The binder covered a surface of a Burkholderiales galactosyltransferase-related protein made up of a β-strand, two flanking helices and the loops around them. The strand offered backbone hydrogen bonds, while the helices presented nonpolar patches bordered by arginines.

Target sequence: MSGRTNLGFRAARARNLGTLAARGDYIIFLDGDCVPQRDFVRRHRRLAQPGHVVCGSRILLSEAGTGRVLGEHIDLQRLGLGRVLRWRLAGHLNKLLQLLVGWPDLGRTTRRFSWRRIKSCNMAAWRSDLELVNGFDESFLGWGHEDSDLVVRLFNAGVMRKDGAFATEVFHLWHRENQRDQESSNRQLVLRRAAERTTLAVRGLREEAAGG

Starting 73-residue minibinder: MKISDEELDKVVEEAIKEARKRGFSAPALRIDFEDEEGEKFKVVIALPNGKYKNKIAKYNLKTKELEEEEIEN

Folding the sequences together gives this model.
């Protein structure tokens, strides 16, 4: 192995490793700093549809809220309505409605590429579709947009985006933000790939030769 | 292994807690499962602070233990 360094962003690598070792046909991705709701896997499976990638939803916890969850061992899967409302008012949750209201598998397909609500910390895709585009691109430096890059390349390959909001919410625990020095460069790379209709990751499930 | 939806949600929660408690250095955690209808799924949890770039932790549904294995890239 030529060695992939730890200088770049490692989330794409982690997700590709999970994909390479996979034996299932459908893969649900979750970041380790997220706490899923009850029925998280079932909620994703209900949205599973050939030719689609599900872009899930997240609810951000404040630093104080995260501290309480960890220190008081609060079960985020069993928050009562009263606590949900109090935590929203206290600013511990950045969203309320997605915890209270569900929406069935209707009207969720986006037929145009959209930057909105793409969160790699909560995403599901078919193994065959990931293989078609060579998975996440491990060449992205720093934080930001590796998820948008995947979705752009999937879209270019004919895989539609399906919105997971009001079904697949997870709680994202607070952590100190990563450096974002490369975010603008990463965004421009994604825009270029959208314009050029790129499908394959340069460094992904398989290492590809640069260019054609 | 076949598993009901209710059991699966508990398993995912427990696997994440076990990985955090043990401080595993593998960058990814994987749970492979099959529903009662025979459809195969997996959950892949990213642990990007892991030191060993070619390892994955697999949560064994029968033993409820994390098992590390090397991945050929």
């Amino acid at each position: 192995m030529s060695g992939r360094t730890n200088l770049g962003f490692r989330a794409a690598r982690a997700r590709n490793l999970g994909t390479l070792a996979a034996r299932g046909d459908y893969i649900i991705f979750l970041d380790g700093d997220c706490v899923p709701q009850r029925d998280f896997v079932r909620r994703h499976r209900r949205l599973a549809q050939p030719g689609h990638v599900v872009c899930g939803s997240r609810i951000l916890l404040s630093e104080a809220g995260t501290g309480r969850v960890l220190g008081e061992h609060i079960d985020l899967q069993r928050l009562g309505l009263g606590r949900v409302l109090r935590w929203r008012l206290a600013g511990h949750l950045n969203k309320l409605l997605q915890l209270l209201v569900g929406w069935p598998d209707l009207g969720r397909t986006t037929r145009r590429f959209s930057w909105r609500r793409i969160k790699s910390c909560n995403m599901a895709a078919w193994r065959s579709d990931l293989e078609l585009v060579n998975g996440f691109d491990e060449s992205f430096l720093g934080w930001g947009h590796e998820d948008s890059d995947l979705v752009v390349r999937l879209f270019n390959a004919g895989v539609m985006r399906k919105d997971g909001a009001f079904a697949t919410e997870v709680f994202h625990l607070w952590h100190r933000e990563n450096q974002r020095d490369q975010e603008s460069s990463n965004r421009q790379l994604v825009l270029r790939r959208a314009a050029e209709r790129t499908t394959l990751a340069v460094r992904g499930l398989r290492e590809e030769a640069a260019g054609g | 292994m076949k598993i009901s939806d209710e059991e699966l949600d508990k398993v995912v929660e427990e696997a994440i807690k076990e990985a955090r408690k043990r401080g595993f250095s593998a960058p990814a955690l994987r749970i492979d499962f099959e529903d009662e209808e025979g459809e195969k799924f997996k959950v892949v949890i990213a642990l990007p602070n892991g030191k060993y770039k070619n390892k994955i932790a697999k949560y064994n549904l029968k033993t409820k233990e994390l098992e590390e294995e090397e991945i050929e890239n």

The binder's second strand paired with the target strand, supported by its helix, other strands and loops. All structures and binding effects described here were predicted by computation, not measured. Each trial altered the best design so far, called the template. Residues belong to the binder unless assigned to the target.

## Trial 1: Position 13

Changing Glu13 to Lys in the helix left predicted affinity about the same. Glutamate had sat near the like-charged target Asp75, and lysine formed a salt bridge with it. The better charge match brought no evident benefit, and the template stood.

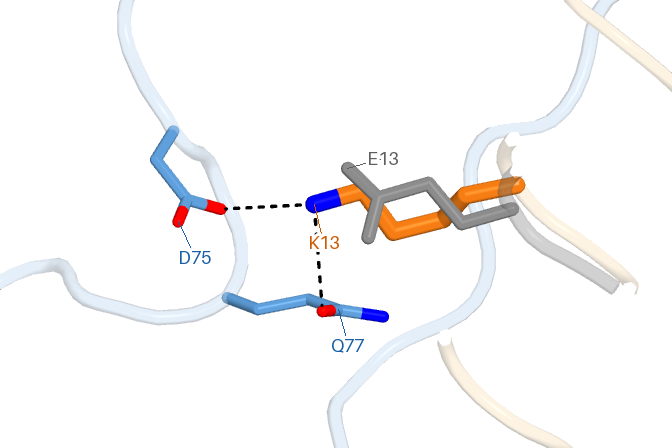
Glu13 to Lys near target Asp75 and Gln77, with the old side chain gray, the new one orange and target residues blue. Here and below, any dashes link polar atoms that lie close in one sampled model; the text follows the consensus of the predictions, so the two can differ.

## Trial 2: Positions 20, 27 and 45

Together, Arg20 to His, Pro27 to Trp and Ile45 to Gly gave a predicted loss and were discarded. Helix residue 20 lost its hydrogen bond to the backbone of target Gly32, against which the new loop tryptophan packed. In the second strand, glycine gave up isoleucine's packing against target Leu30. The binder shifted, and Ala46 lost its backbone bond to that leucine. Flexible glycine may have weakened the strand pairing, but its effect was not isolated.

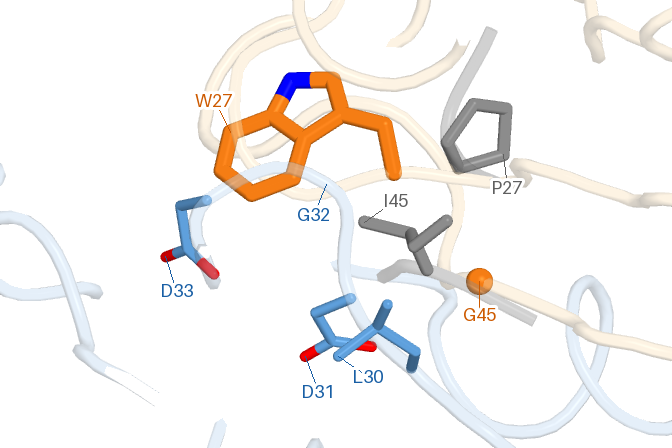
Pro27 to Trp and Ile45 to Gly near target Leu30 through Asp33, with the old binder overlaid on the new pose.

## Trial 3: Position 39

Predicted affinity was higher with Glu39 to Arg, which entered the template. This second-strand position went from no stable target contact to grazing target Arg45, while Val12 gained packing against target Pro36. The arginine's own contacts did not explain the gain.

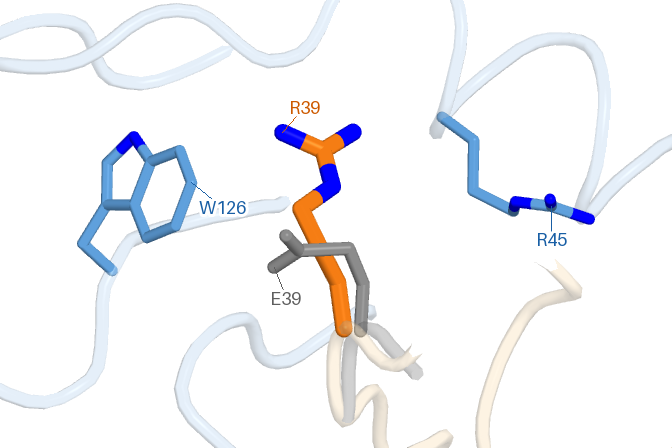
Glu39 to Arg beside target Arg45 and Trp126.

## Trial 4: Position 55

Lys55 to Gln, in the third strand, was expected to reduce affinity and was dropped. Both side chains only brushed target Leu17. Although some contacts formed elsewhere, Val12 lost its packing against target Pro36 and Lys40 lost a backbone bond to target Tyr26, suggesting an indirect effect.

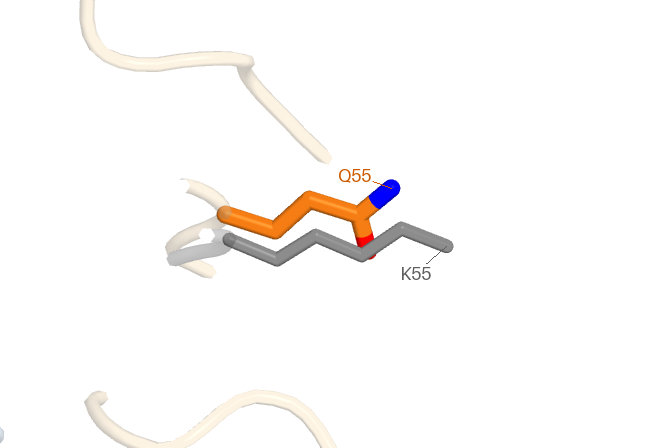
Lys55 to Gln, with no target residue near enough to draw.

## Trial 5: Position 20

Changing Arg20 to Lys produced a predicted gain and was carried forward. Arginine had hydrogen-bonded to the backbone of target Gly32, which lysine scarcely reached. The benefit may have arisen elsewhere: the Lys53 backbone bonded to target Arg13, and Ile71 settled against target Leu20.

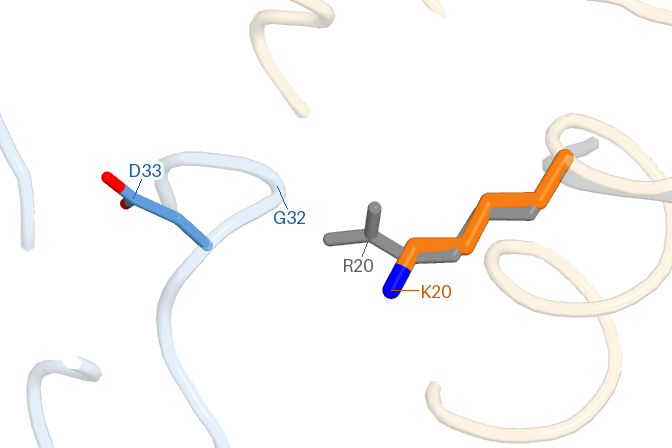
Arg20 to Lys near target Gly32 and Asp33.

## Trial 6: Position 35

With Asp35 to Gln in the first strand, predicted affinity was far lower, so the template was retained. Aspartate had packed against target Arg45 and formed a salt bridge with it, whereas neutral glutamine made little contact. The binder shifted, gaining some contacts but losing those of Leu8 with target Val41 and Ala28 with target Ala14. The acidic side chain probably helped hold the binder in position.

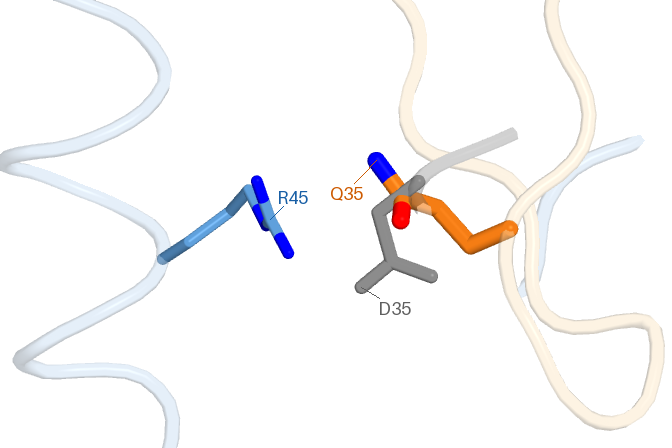
Asp35 to Gln beside target Arg45.

## Trial 7: Positions 42 and 44

The second-strand pair Lys42 to Ala and Val44 to Ile was expected to enhance affinity, and both were adopted. Alanine gave up lysine's hydrogen bonds to the backbone of target Gly18, Ala21 and Ala22, but removed a positive charge near target Arg127. Isoleucine kept valine's packing against target Gly18 and Phe29, though not Ile27. Strand pairing persisted, and Arg30 and Asp32 gained bonds to the target backbone. Reduced repulsion or crowding may have helped, although neither change was tested alone.

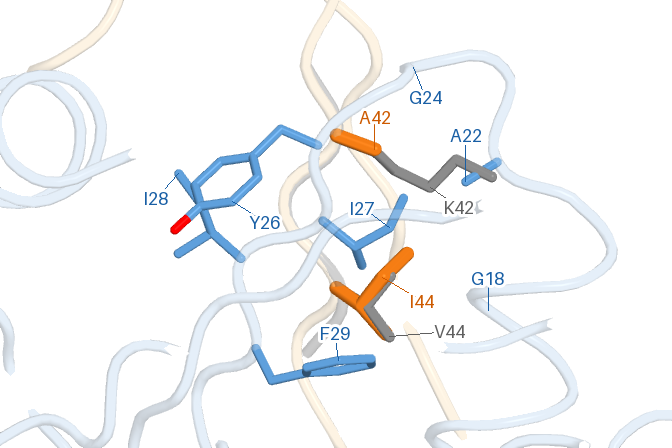
Lys42 to Ala and Val44 to Ile among target Gly18, Ala22, Gly24 and Tyr26 through Phe29.

## Trial 8: Position 32

Asp32 to Glu made no appreciable difference to predicted affinity and was not kept. The longer first-strand side chain preserved contacts with target Ala22 and Arg23 and added a hydrogen bond to the backbone of target Gly24. Arg30 meanwhile lost its bond to target Ala21, possibly offsetting this.

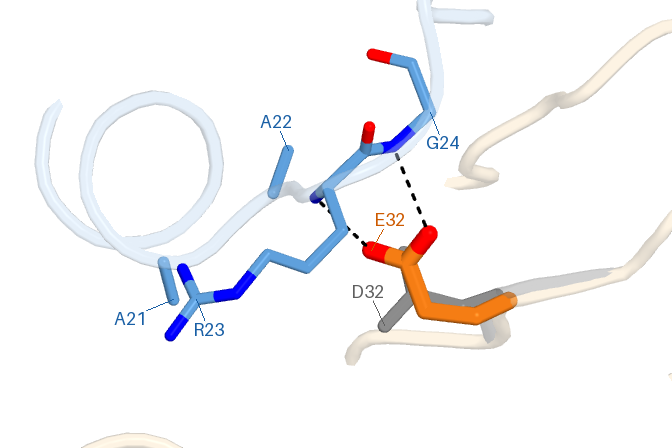
Asp32 to Glu alongside target Ala21 through Gly24.

## Trial 9: Positions 43 and 52

Predicted affinity held roughly steady with Val43 to Leu and Tyr52 to Ile, leaving the template unchanged. The larger second-strand leucine packed against target Ile28, which valine had only skimmed. In the loop, isoleucine lost tyrosine's hydrogen bonds to the backbone of target Arg10 and Ala11 and its packing against target Arg10 and Arg13. The two effects may have cancelled.

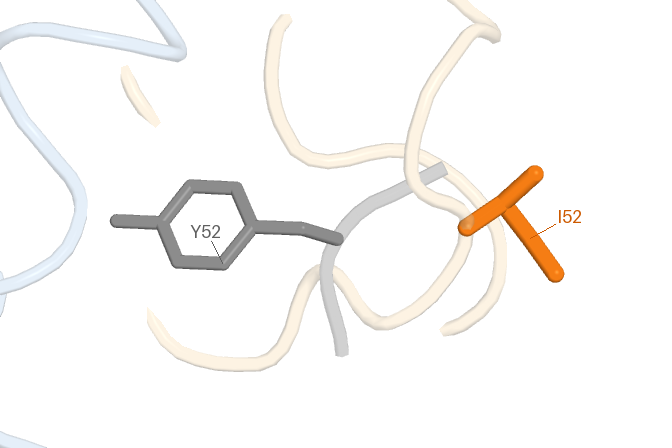
Tyr52 to Ile, with the old binder overlaid on the new pose and no target residue near enough to draw.

## Trial 10: Position 49

The loop change Asn49 to Ser was essentially neutral for predicted affinity and was set aside. Both small polar residues made only glancing contact with target Arg10, consistent with a peripheral position.

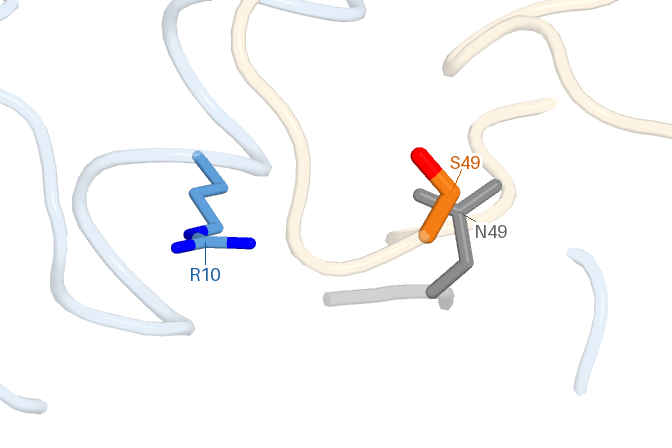
Asn49 to Ser near target Arg10.

## Trial 11: Position 39

After Arg39 to Tyr, predicted affinity was similar, and arginine stayed. Tyrosine removed a positive charge near target Arg45 but made no lasting contact itself. The earlier predicted gain here may therefore have owed more to removing glutamate than to adding arginine.

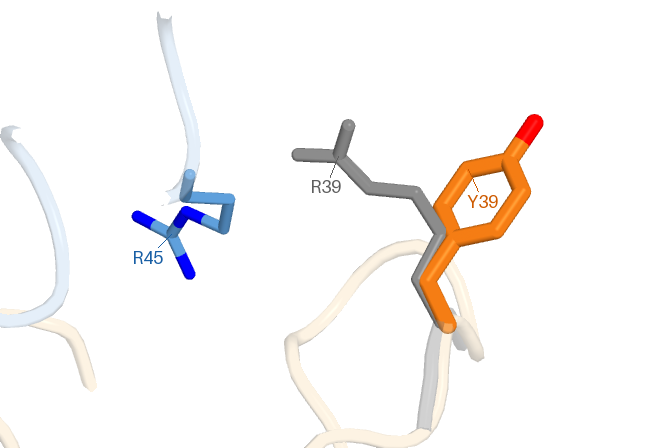
Arg39 to Tyr near target Arg45.

## Trial 12: Positions 13, 30 and 71

Combining Glu13 to Asp, Arg30 to Asn and Ile71 to Leu yielded a predicted gain and a new template. The shorter Asp13 hydrogen-bonded to target Gln77, giving up both a salt bridge with target Arg78 and proximity to the like-charged target Asp75. In the first strand, Asn30 packed and bonded with target Gly18 instead of Ala21, and removed a positive charge near target Arg23. Loop residue Leu71 kept contact with target Leu17 but not Leu20 or Ala21. Relief of charge repulsion was a plausible cause, though no single change could be credited.

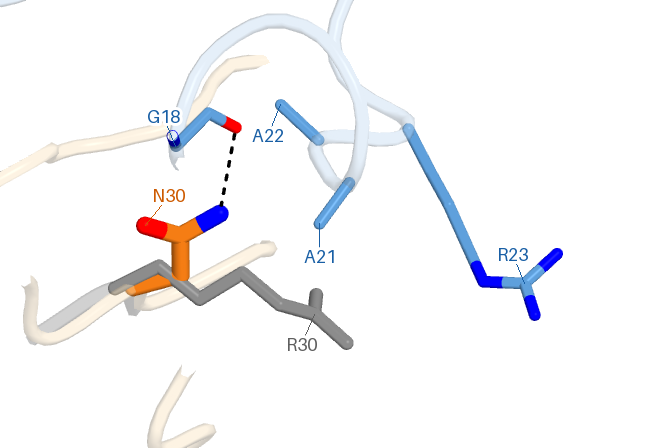
Arg30 to Asn beside target Gly18, Ala21, Ala22 and Arg23.

## Trial 13: Position 54

Asn54 to Tyr lowered predicted affinity and was rejected. The loop asparagine had hydrogen-bonded to target Arg13, while the bulky ring only grazed target Arg13 and Leu17. Asp13 also lost its bond to target Gln77. Either missing bond may have contributed.

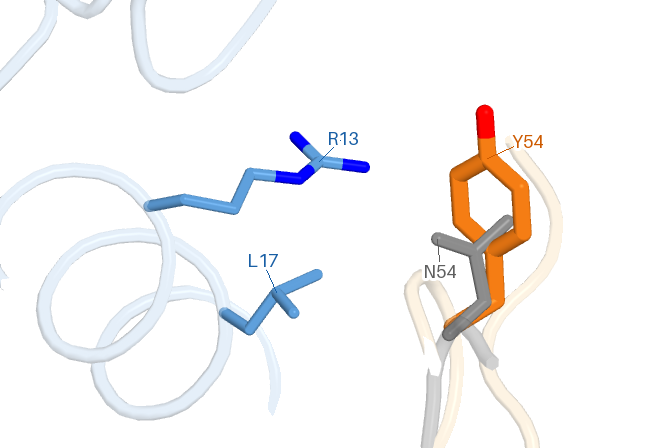
Asn54 to Tyr near target Arg13 and Leu17.

## Trial 14: Positions 32 and 35

Asp32 to Glu with Asp35 to His brought a predicted loss, and neither was kept. Glu32 retained its hydrogen bonds but stopped packing against target Arg23. His35 kept aspartate's packing against target Arg45 and added a hydrogen bond, while Glu37 gained a salt bridge there. However, Asp13 and Lys58 lost bonds to target Gln77 and Ala21, respectively. Because Glu32 had been neutral on an earlier template, histidine was the likelier, though unproven, cause.

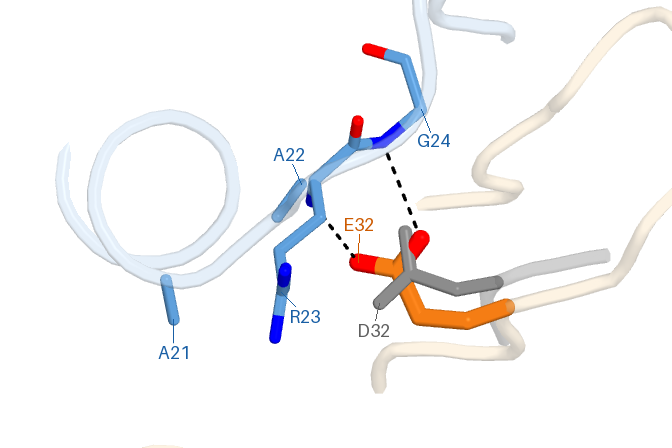
Asp32 to Glu near target Ala21 through Gly24.

## Trial 15: Positions 30 and 46

Asn30 to Thr and Ala46 to Leu together left predicted affinity little changed, and the template remained. Threonine lost asparagine's hydrogen bond to target Gly18 but packed against target Gly18 and Ala22. Leucine preserved the second strand's backbone bonds and added packing against target Ala11, Ala14 and Asp31. The extra packing may have balanced the lost bond.

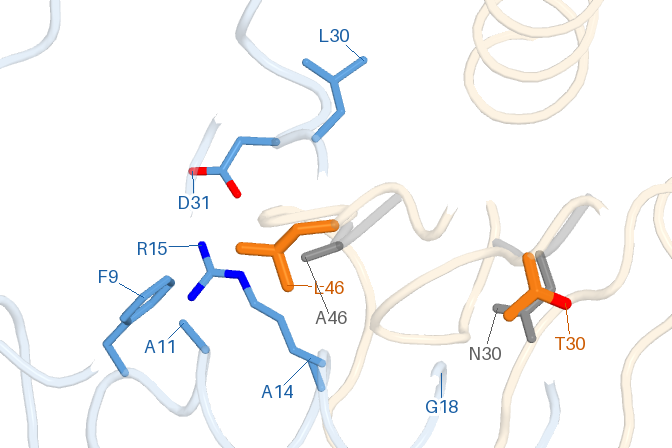
Asn30 to Thr and Ala46 to Leu among target residues including Ala11, Ala14, Gly18, Leu30 and Asp31.

## Trial 16: Position 54

Asn54 to Glu was expected to reduce affinity and was not adopted. A salt bridge replaced the hydrogen bond to target Arg13, but the binder helix rearranged its contacts: Asp9 came near the like-charged target Asp39, and Asp13 lost its bond to target Gln77. These distant costs may have outweighed the new charge pair.

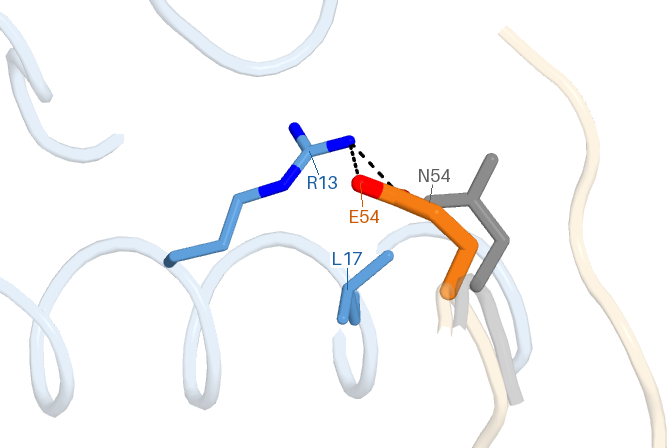
Asn54 to Glu near target Arg13 and Leu17.

## The resulting design

The template from trial 12 was the best overall, with predicted affinity far higher than at the start and a confidently modelled interface. It carried Glu13 to Asp, Arg20 to Lys, Arg30 to Asn, Glu39 to Arg, Lys42 to Ala, Val44 to Ile and Ile71 to Leu.

Final sequence: MKISDEELDKVVDEAIKEAKKRGFSAPALNIDFEDEEGRKFAVIIALPNGKYKNKIAKYNLKTKELEEEELEN

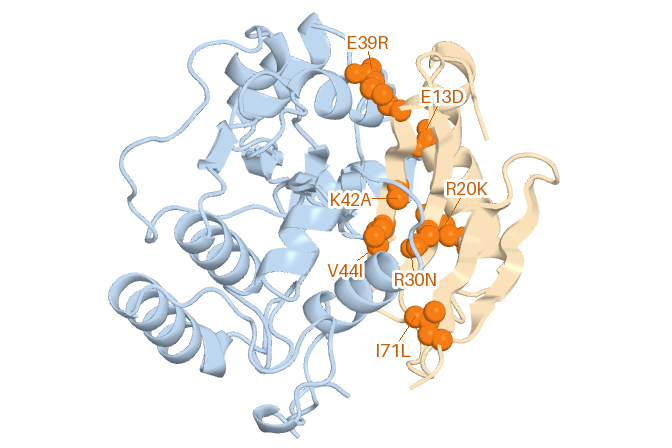
The final complex, with the target pale blue, the binder pale orange and side chains that differ from the start as orange spheres.

## What the predictions favored

The favored interface centered on backbone pairing of binder positions 40, 42, 44 and 46 with target Asp25 through Gly32. Small Ala42 and branched, nonpolar Ile44 were favored as a pair. Around them, Leu8, Phe33 and Val43 covered target Val41, while Ile56 and Leu71 covered target Leu17.

At the margins, the predictions preferred short polar side chains: aspartate at 35 beside target Arg45, asparagine at 54 facing target Arg13, and, within a combined change, Asp13 and Asn30. Either acidic residue served at 32, lysine was preferred to arginine at 20, and arginine to glutamate at 39.

The predictions argued against the tested replacements of Asp35, Asn54 and Lys55 and, less certainly, against glycine within the pairing strand. An added salt bridge or extra packing was not by itself enough for a predicted gain.